A tryptophan in a loop of the target, a 2Fe-2S ferredoxin-type domain-containing protein from Burkholderiales, lies at the centre of the site approached by a 91-residue minibinder. All structures and binding effects described here are computed, and none is measured.

The target sequence is MSYTVVLQPSGLRFAATPGRSLLRAGEDAGVVMPSSCRNGTCRTCLCRVVQGEVAHTIEWPGVSREEKAEGWILPCVAEARSDAVLDVPLAASFDG

The starting binder is SPHMKENAKKIAKIMEDKPMNPRLLSIFKKAAENPELVTKDDAEYLKDMVENAGPPQSLIDKMIELGIAESEEEAEEILKDFAEAFEAQFQ

A model of the two together, with the target as the first chain:
């Protein structure tokens, strides 16, 4: 079972599959989001869930309680639980 | 202190058994084995994670199970004490 994830404002989209982080699922489809550590610690990939459900896959991600309440996530250590829309202004496509 | 080193060792083992945060694992391994390697940035990161993100319930539960802490409040305070002790090295 996979979900469709749409990135705003670009309109880029990709399929999110079980066992694959949002960051990796995007890359599989040629969609790149900001990243550095890729393990949930540095916050470079921080983005906000506008619609849908997303869950982190590590128990102590670098996201504050307040940020979680407002829908902020780290795609490098997160998976979709539904179709979702994410606010990722710096998302880019690498179709080559 | 020897007590802090022993607690750091136990905390690192908990974090190795269940993925939580690789940077925090590294910090507690340093504290357990070679605390002079803990940096100012490490101390600030631990403090931020304890105060703002909050330690996960699975860590708190294991700290109580292993006798590191007697309550959830004490578990959080022990983690804060590590951050404060490390910061004290840098004034």
């Amino acid at each position: 079972m996979s979900y469709t994830v749409v990135l705003q404002p670009s309109g880029l989209r990709f399929a999110a599959t079980p066992g694959r982080s949002l960051l990796r699922a995007g890359e599989d489809a040629g969609v790149v989001m900001p990243s550095s550590c890729r393990n949930g610690t540095c916050r470079t990939c921080l983005c906000r869930v506008v619609q849908g459900e997303v869950a982190h896959t590590i128990e102590w991600p670098g996201v504050s309680r307040e940020e979680k309440a407002e829908g902020w996530i780290l795609p490098c250590v997160a998976e979709a639980r539904s179709d979702a829309v994410l606010d990722v202004p710096l998302a880019a496509s690498f179709d080559g | 202190s020897p007590h802090m080193k022993e607690n750091a060792k136990k905390i690192a083992k908990i974090m190795e058994d269940k993925p939580m945060n690789p940077r925090l694992l590294s910090i507690f391994k340093k504290a357990a084995e070679n605390p002079e390697l803990v940096t100012k940035d490490d101390a600030e990161y631990l403090k931020d994670m304890v105060e703002n993100a909050g330690p996960p319930q699975s860590l708190i539960d294991k700290m109580i199970e292993l006798g590191i802490a007697e309550s959830e409040e004490e578990a959080e305070e022990i983690l804060k004490d590590f951050a404060e002790a490390f910061e004290a090295q840098f004034q």

That tryptophan, Trp60, is surrounded by binder residues Met15, Asn21, Leu24, Met49, Val50, Pro55, Pro56 and Leu59. The binder also reaches target Glu59 and Gly62 nearby, as well as Asn39, Thr41 and Arg65. Every mutation is in the binder, and each mutant is built from, and compared with, the best design so far.

Asparagine in place of Pro19, with lysine in place of Glu70, is predicted to favor complex formation. Loop residue 19 keeps its backbone hydrogen bond with target Glu59, and the new amide bonds to the backbone of target Thr57, which proline's ring cannot do. That probably explains the gain, since position 70 has no lasting target contact, but the mutations are not tested separately. Both are carried forward.

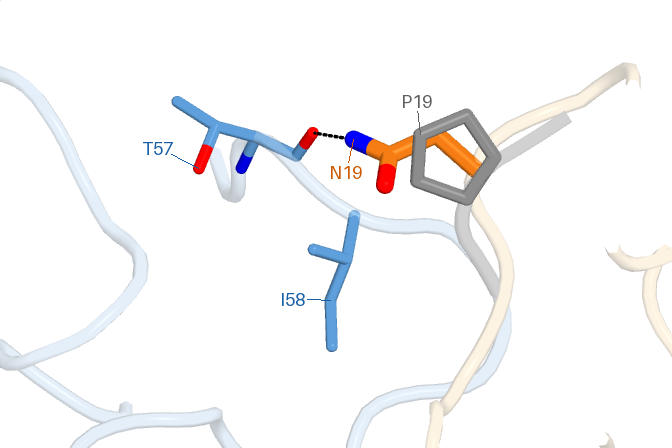
Asparagine (orange) in place of Pro19 (gray), beside target Thr57 and Ile58 (blue). Throughout, dashed lines are the polar contacts of just the one model drawn; the discussion ignores those that don't recur across predictions.

Arginine in place of Met49, glutamate in place of Lys70 and aspartate in place of Ser71 leave the modelled hold much looser. In helix 3, Arg49 still lies against target Trp60 and Gly62, but brings its positive charge near target Arg43. Repulsion may contribute, as the other two positions make no steady contact. The mutant is dropped.

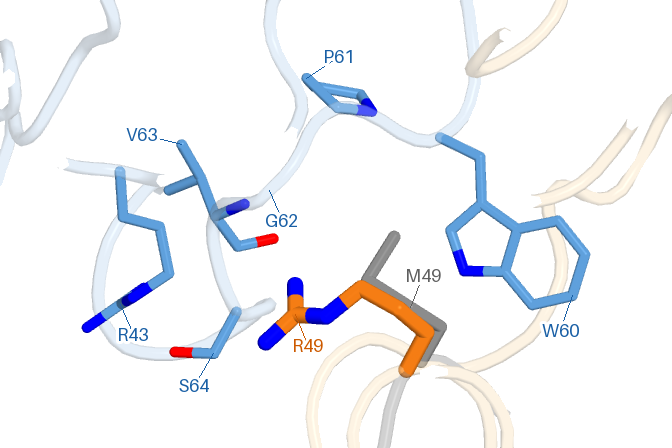
Arginine in place of Met49, with target Arg43, Trp60 and Gly62.

With threonine in place of Asn21 and tyrosine in place of Ala53, predicted binding is far worse, and no reliable pose emerges. Asn21 normally hydrogen-bonds to the target backbone at Glu59 and Trp60, while Ala53 just grazes the target. Threonine may lack the reach, or the tyrosine ring the room.

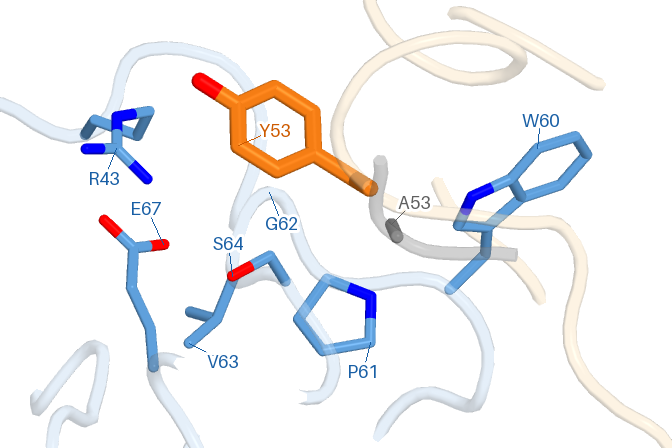
Tyrosine in place of Ala53, with target Arg43 and Trp60 through Ser64.

Aspartate in place of Arg23 and phenylalanine in place of Met49 are expected to strongly disfavor the complex. The original residues rest on target Thr41 and Trp60, respectively. The mutant cannot be placed with confidence, so both the charge reversal and the rigid ring remain suspects.

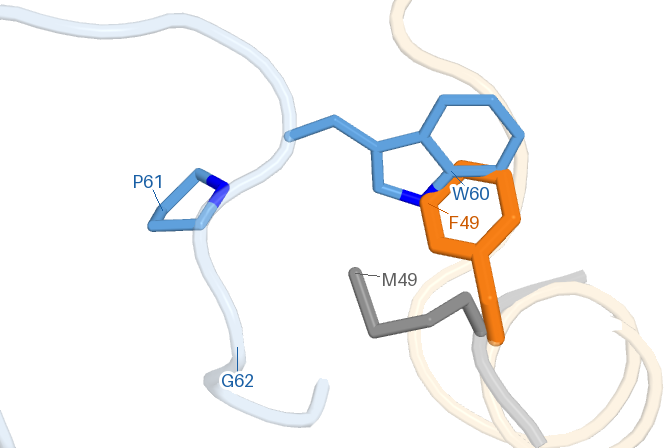
Phenylalanine in place of Met49, overlaid on the earlier pose near target Trp60 through Gly62.

Arginine in place of Met15, glycine in place of Met20 and arginine in place of Met49 greatly loosen the predicted hold, leaving the pose uncertain. Met15 and Met49 flank target Trp60, and Met20 lies against target Glu59. Charged groups plausibly make poor substitutes in this nonpolar lining, and glycine offers no side chain for packing.

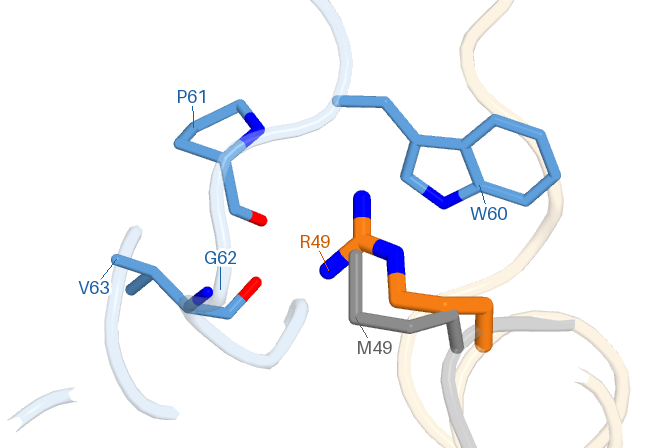
Arginine in place of Met49, overlaid on the earlier pose near target Trp60 through Val63.

With phenylalanine in place of both Met49 and Ala53, computed binding is much worse, with no dependable arrangement of the partners. These positions sit a helical turn apart, facing the target's Trp60 loop. Nonpolar character alone seems insufficient, perhaps because the rings crowd that loop.

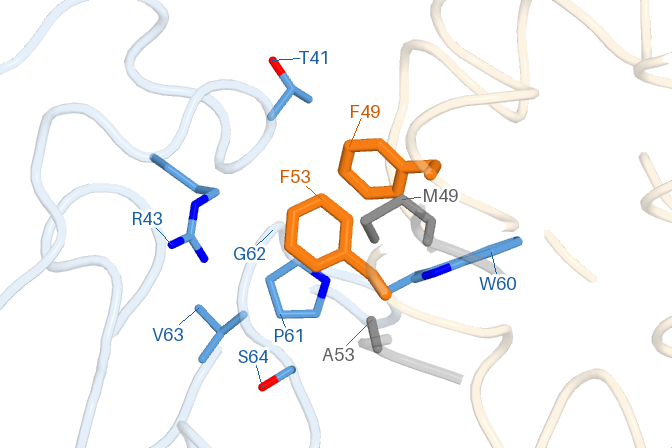
Phenylalanine in place of Met49 and Ala53, with target Arg43 and Trp60 through Ser64.

Leucine in place of Pro22, glutamine in place of Tyr45 and tyrosine in place of Met49 are predicted to disfavor association heavily. Pro22 ordinarily touches target Asn39 and Thr41, and Tyr45 hydrogen-bonds to the Thr41 backbone. This patch and the Trp60 pocket may both suffer, though the new pose is too uncertain to tell.

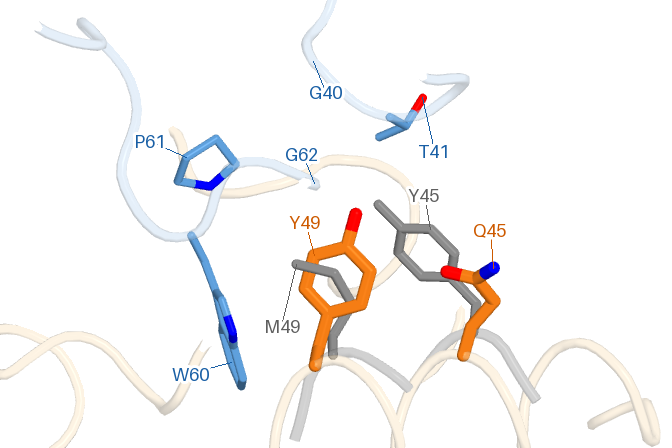
Tyrosine in place of Met49 and glutamine in place of Tyr45, with target Thr41 and Trp60.

Glutamate in place of Lys18 and asparagine in place of Leu24 leave the modelled hold about as it was. Residue 18 only brushes target Glu59 with either charge, and Asn24, in helix 2, meets target Trp60 as the similarly sized leucine does. This part of the pocket apparently tolerates some polarity. Neither mutation is kept.

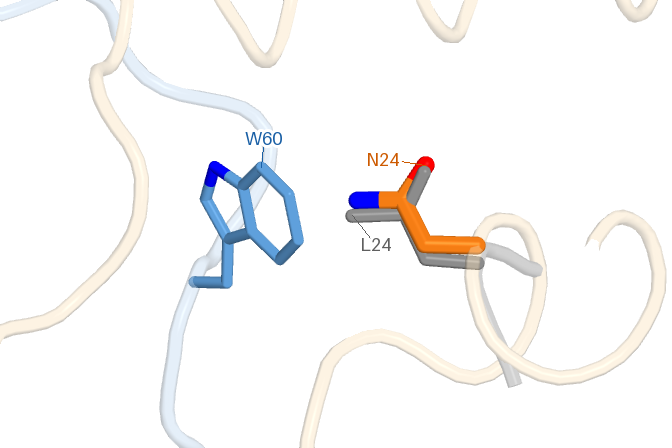
Asparagine in place of Leu24, with target Trp60.

With isoleucine in place of both Met49 and Ala53, and aspartate in place of Ser58, predicted binding is far worse and the pose unresolved. Branched isoleucine may fit poorly beside target Trp60, while aspartate replaces a hydrogen-bond partner of target Glu59 with a potentially repulsive charge.

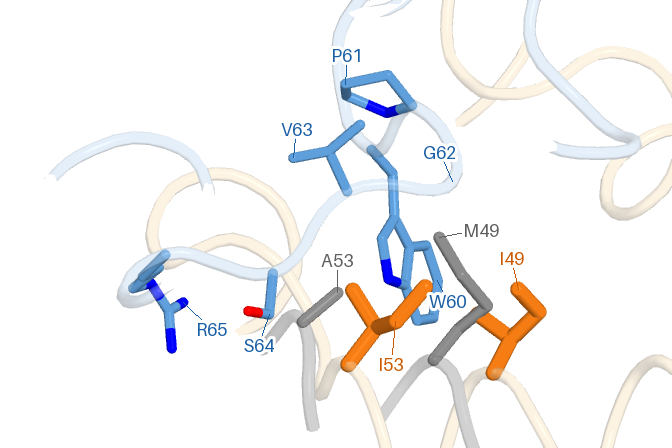
Isoleucine in place of Met49 and Ala53, with target Trp60 through Arg65.

Lysine in place of Asn21 and isoleucine in place of Pro56 are computed to disfavor the complex sharply. Both original loop residues lie against target Trp60. No trustworthy pose is available, but losing asparagine's compact amide and proline's backbone constraint could unsettle the pocket.

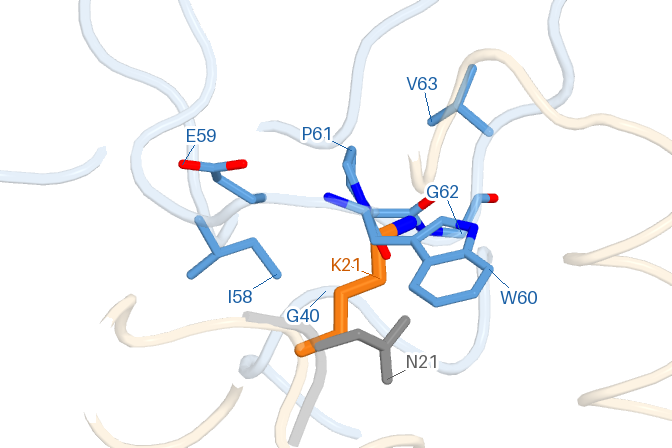
Lysine in place of Asn21, overlaid on the earlier pose near target Glu59 and Trp60.

Isoleucine in place of Leu24 and valine in place of Ala53 leave the expected hold looser. Ile24 retains contact with target Trp60 and Val53 settles against target Ser64, but the backbone of binder Glu51 loses its hydrogen bond to target Arg65. Even modest bulk at position 53 may displace the end of helix 3.

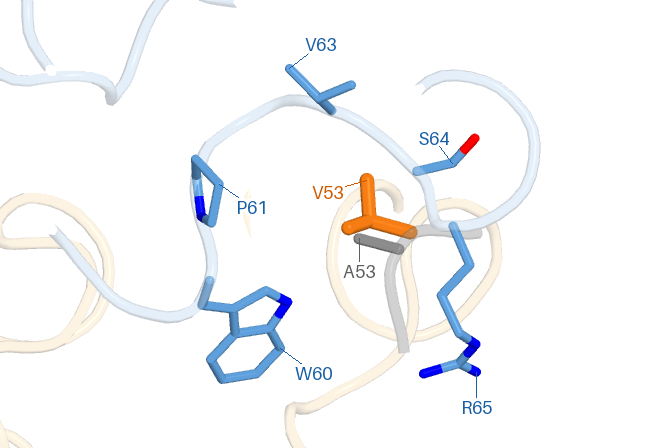
Valine in place of Ala53, with target Trp60, Ser64 and Arg65.

With asparagine in place of His3 and glycine in place of Lys18, predicted binding is better. The contacts do not explain why: position 3 has no persistent target partner, and position 18 still only skims target Glu59. Both helix 1 mutations join Asn19 and Lys70 in the best design so far.

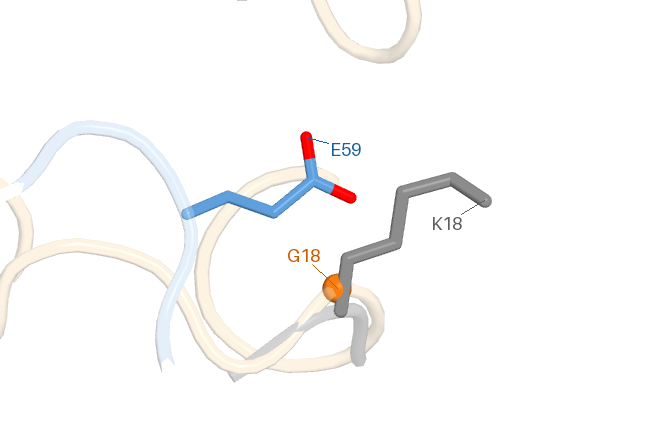
Glycine in place of Lys18, with target Glu59.

Tyrosine in place of Met15, glutamate in place of Asn52 and tryptophan in place of Leu79 are expected to strongly disfavor complex formation, and the pose becomes doubtful. Met15 touches target Trp60 and Leu79 lies at its fringe, so large rings could crowd it. Asn52 bonds to target Arg65 backbone to backbone, an interaction that needs no negative charge.

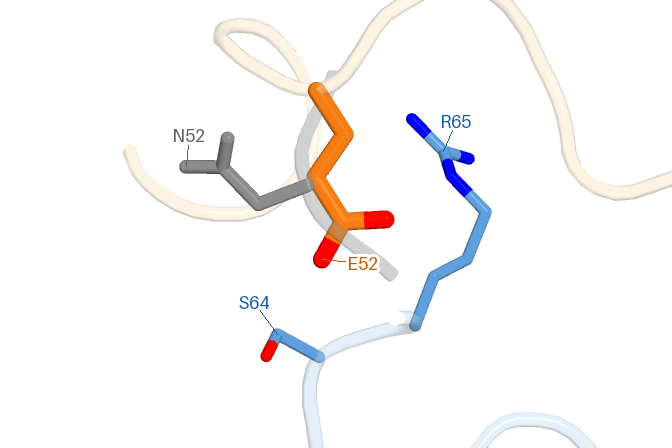
Glutamate in place of Asn52, overlaid on the earlier pose near target Ser64 and Arg65.

Histidine in place of Met20, methionine in place of Gly54 and valine in place of Pro55 leave the computed hold much looser. His20 and Val55 preserve contact with target Glu59 and Trp60, respectively. Residue 54, however, trades its backbone hydrogen bond to Trp60 for packing against target Arg65. That bond may require a loop shape that glycine adopts most easily.

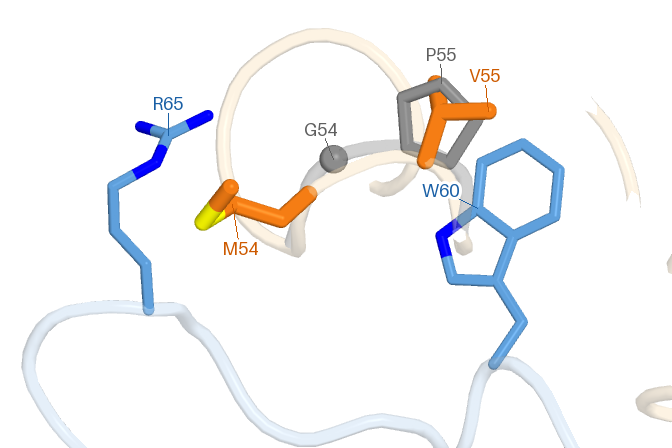
Methionine in place of Gly54 and valine in place of Pro55, with target Trp60 and Arg65.

With proline in place of Lys5, arginine in place of Lys47 and aspartate in place of Glu74, modelled binding is better. These positions, in helices 1, 3 and 5, make no steady target contact before or after, so the interface offers no explanation. All three mutations are carried forward.

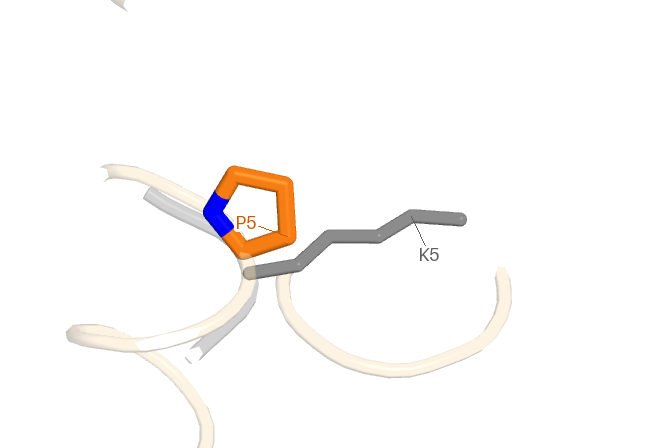
Proline in place of Lys5, with no target residue near enough to draw.

Relative to the best design so far, arginine in place of Gly18 and tryptophan in place of Asn52 are predicted to disfavor the complex. Arg18 gains a salt bridge with target Glu59, and Trp52 spreads over target Arg43 and Gly62 through Ser64 while keeping its backbone bond with Arg65. Binder Pro56, meanwhile, loses touch with Glu59. The added contacts may come at a cost to the existing fit.

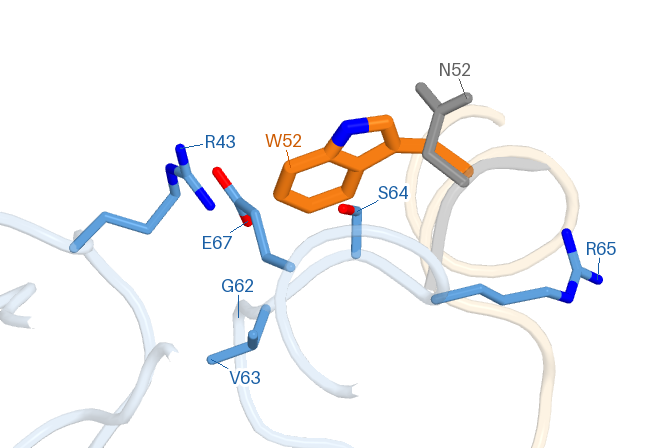
Tryptophan in place of Asn52, with target Arg43 and Gly62 through Arg65.

Methionine in place of Tyr45 and threonine in place of Val50 greatly weaken the predicted hold. Lacking a hydroxyl, Met45 touches target Thr41 without hydrogen-bonding, and the more polar Thr50 scarcely reaches target Trp60. The binder appears to shift: its Met20 gains backbone bonds with target Glu59 and Trp60, but its Asn21 loses the Glu59 bond and Trp60 packing, and its Pro22 leaves target Asn39.

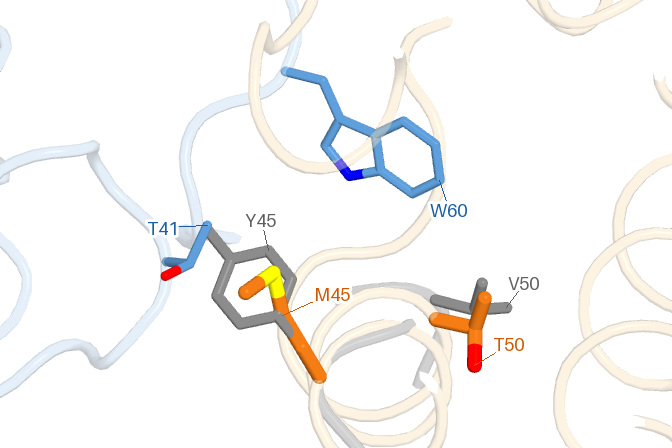
Methionine in place of Tyr45 and threonine in place of Val50, near target Thr41 and Trp60, with the old binder overlaid on the new pose.

With leucine in place of Met49 and isoleucine in place of Gly54, expected binding is far worse, and no convincing pose is found. Both original residues hydrogen-bond to target Trp60 through their backbones. Branched side chains may distort that geometry, although their separate effects are unknown.

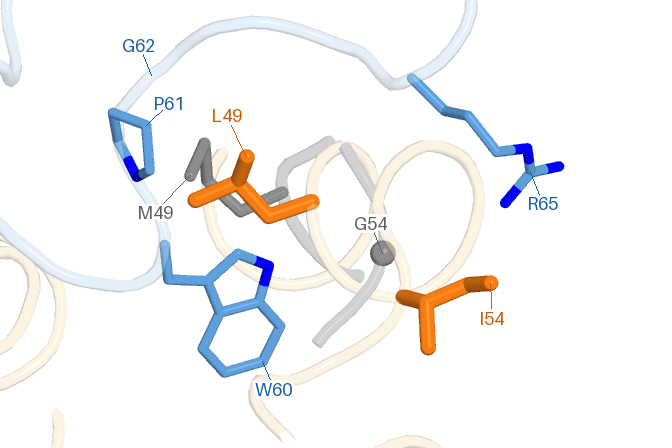
Leucine in place of Met49 and isoleucine in place of Gly54, with target Trp60, Gly62 and Arg65.

The best design overall carries Asn3, Pro5, Gly18, Asn19, Arg47, Lys70 and Asp74. It is predicted to bind far better than the starting binder, with a confidently modelled interface.

Its sequence is SPNMPENAKKIAKIMEDGNMNPRLLSIFKKAAENPELVTKDDAEYLRDMVENAGPPQSLIDKMIELGIAKSEEDAEEILKDFAEAFEAQFQ

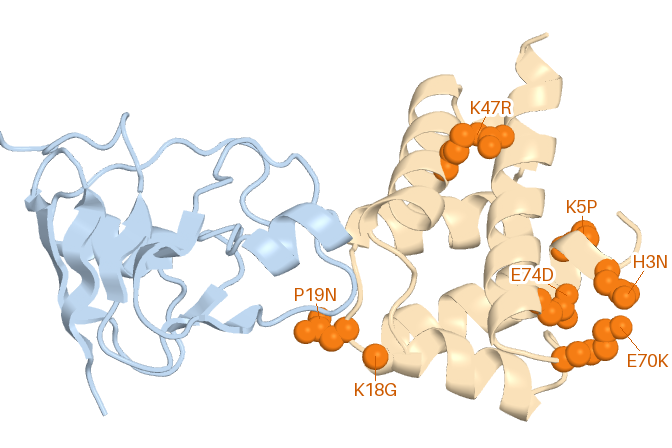
The final complex, with the target pale blue, the binder pale orange and side chains that differ from the start as orange spheres.

The predictions favor a close, mostly nonpolar pocket around target Trp60, lined by binder Met15, Leu24, Met49, Val50, Pro55, Pro56 and Leu59, with some latitude at position 24. They also favor polar groups that meet the target's backbone: Asn19 at target Thr57 and Glu59, Asn21 at target Glu59 and Trp60, and Tyr45 at target Thr41, where binder Pro22 and Arg23 also rest. The backbones of binder Glu51 and Asn52 engage target Arg65.

Flexible Met49, small Ala53 and Gly54 appear worth preserving, since every mutant that replaces one is predicted to bind worse, although none is changed alone. The predictions argue against adding rings, branching or charge at these positions, and against enlarging the contact surface at the expense of existing backbone hydrogen bonds.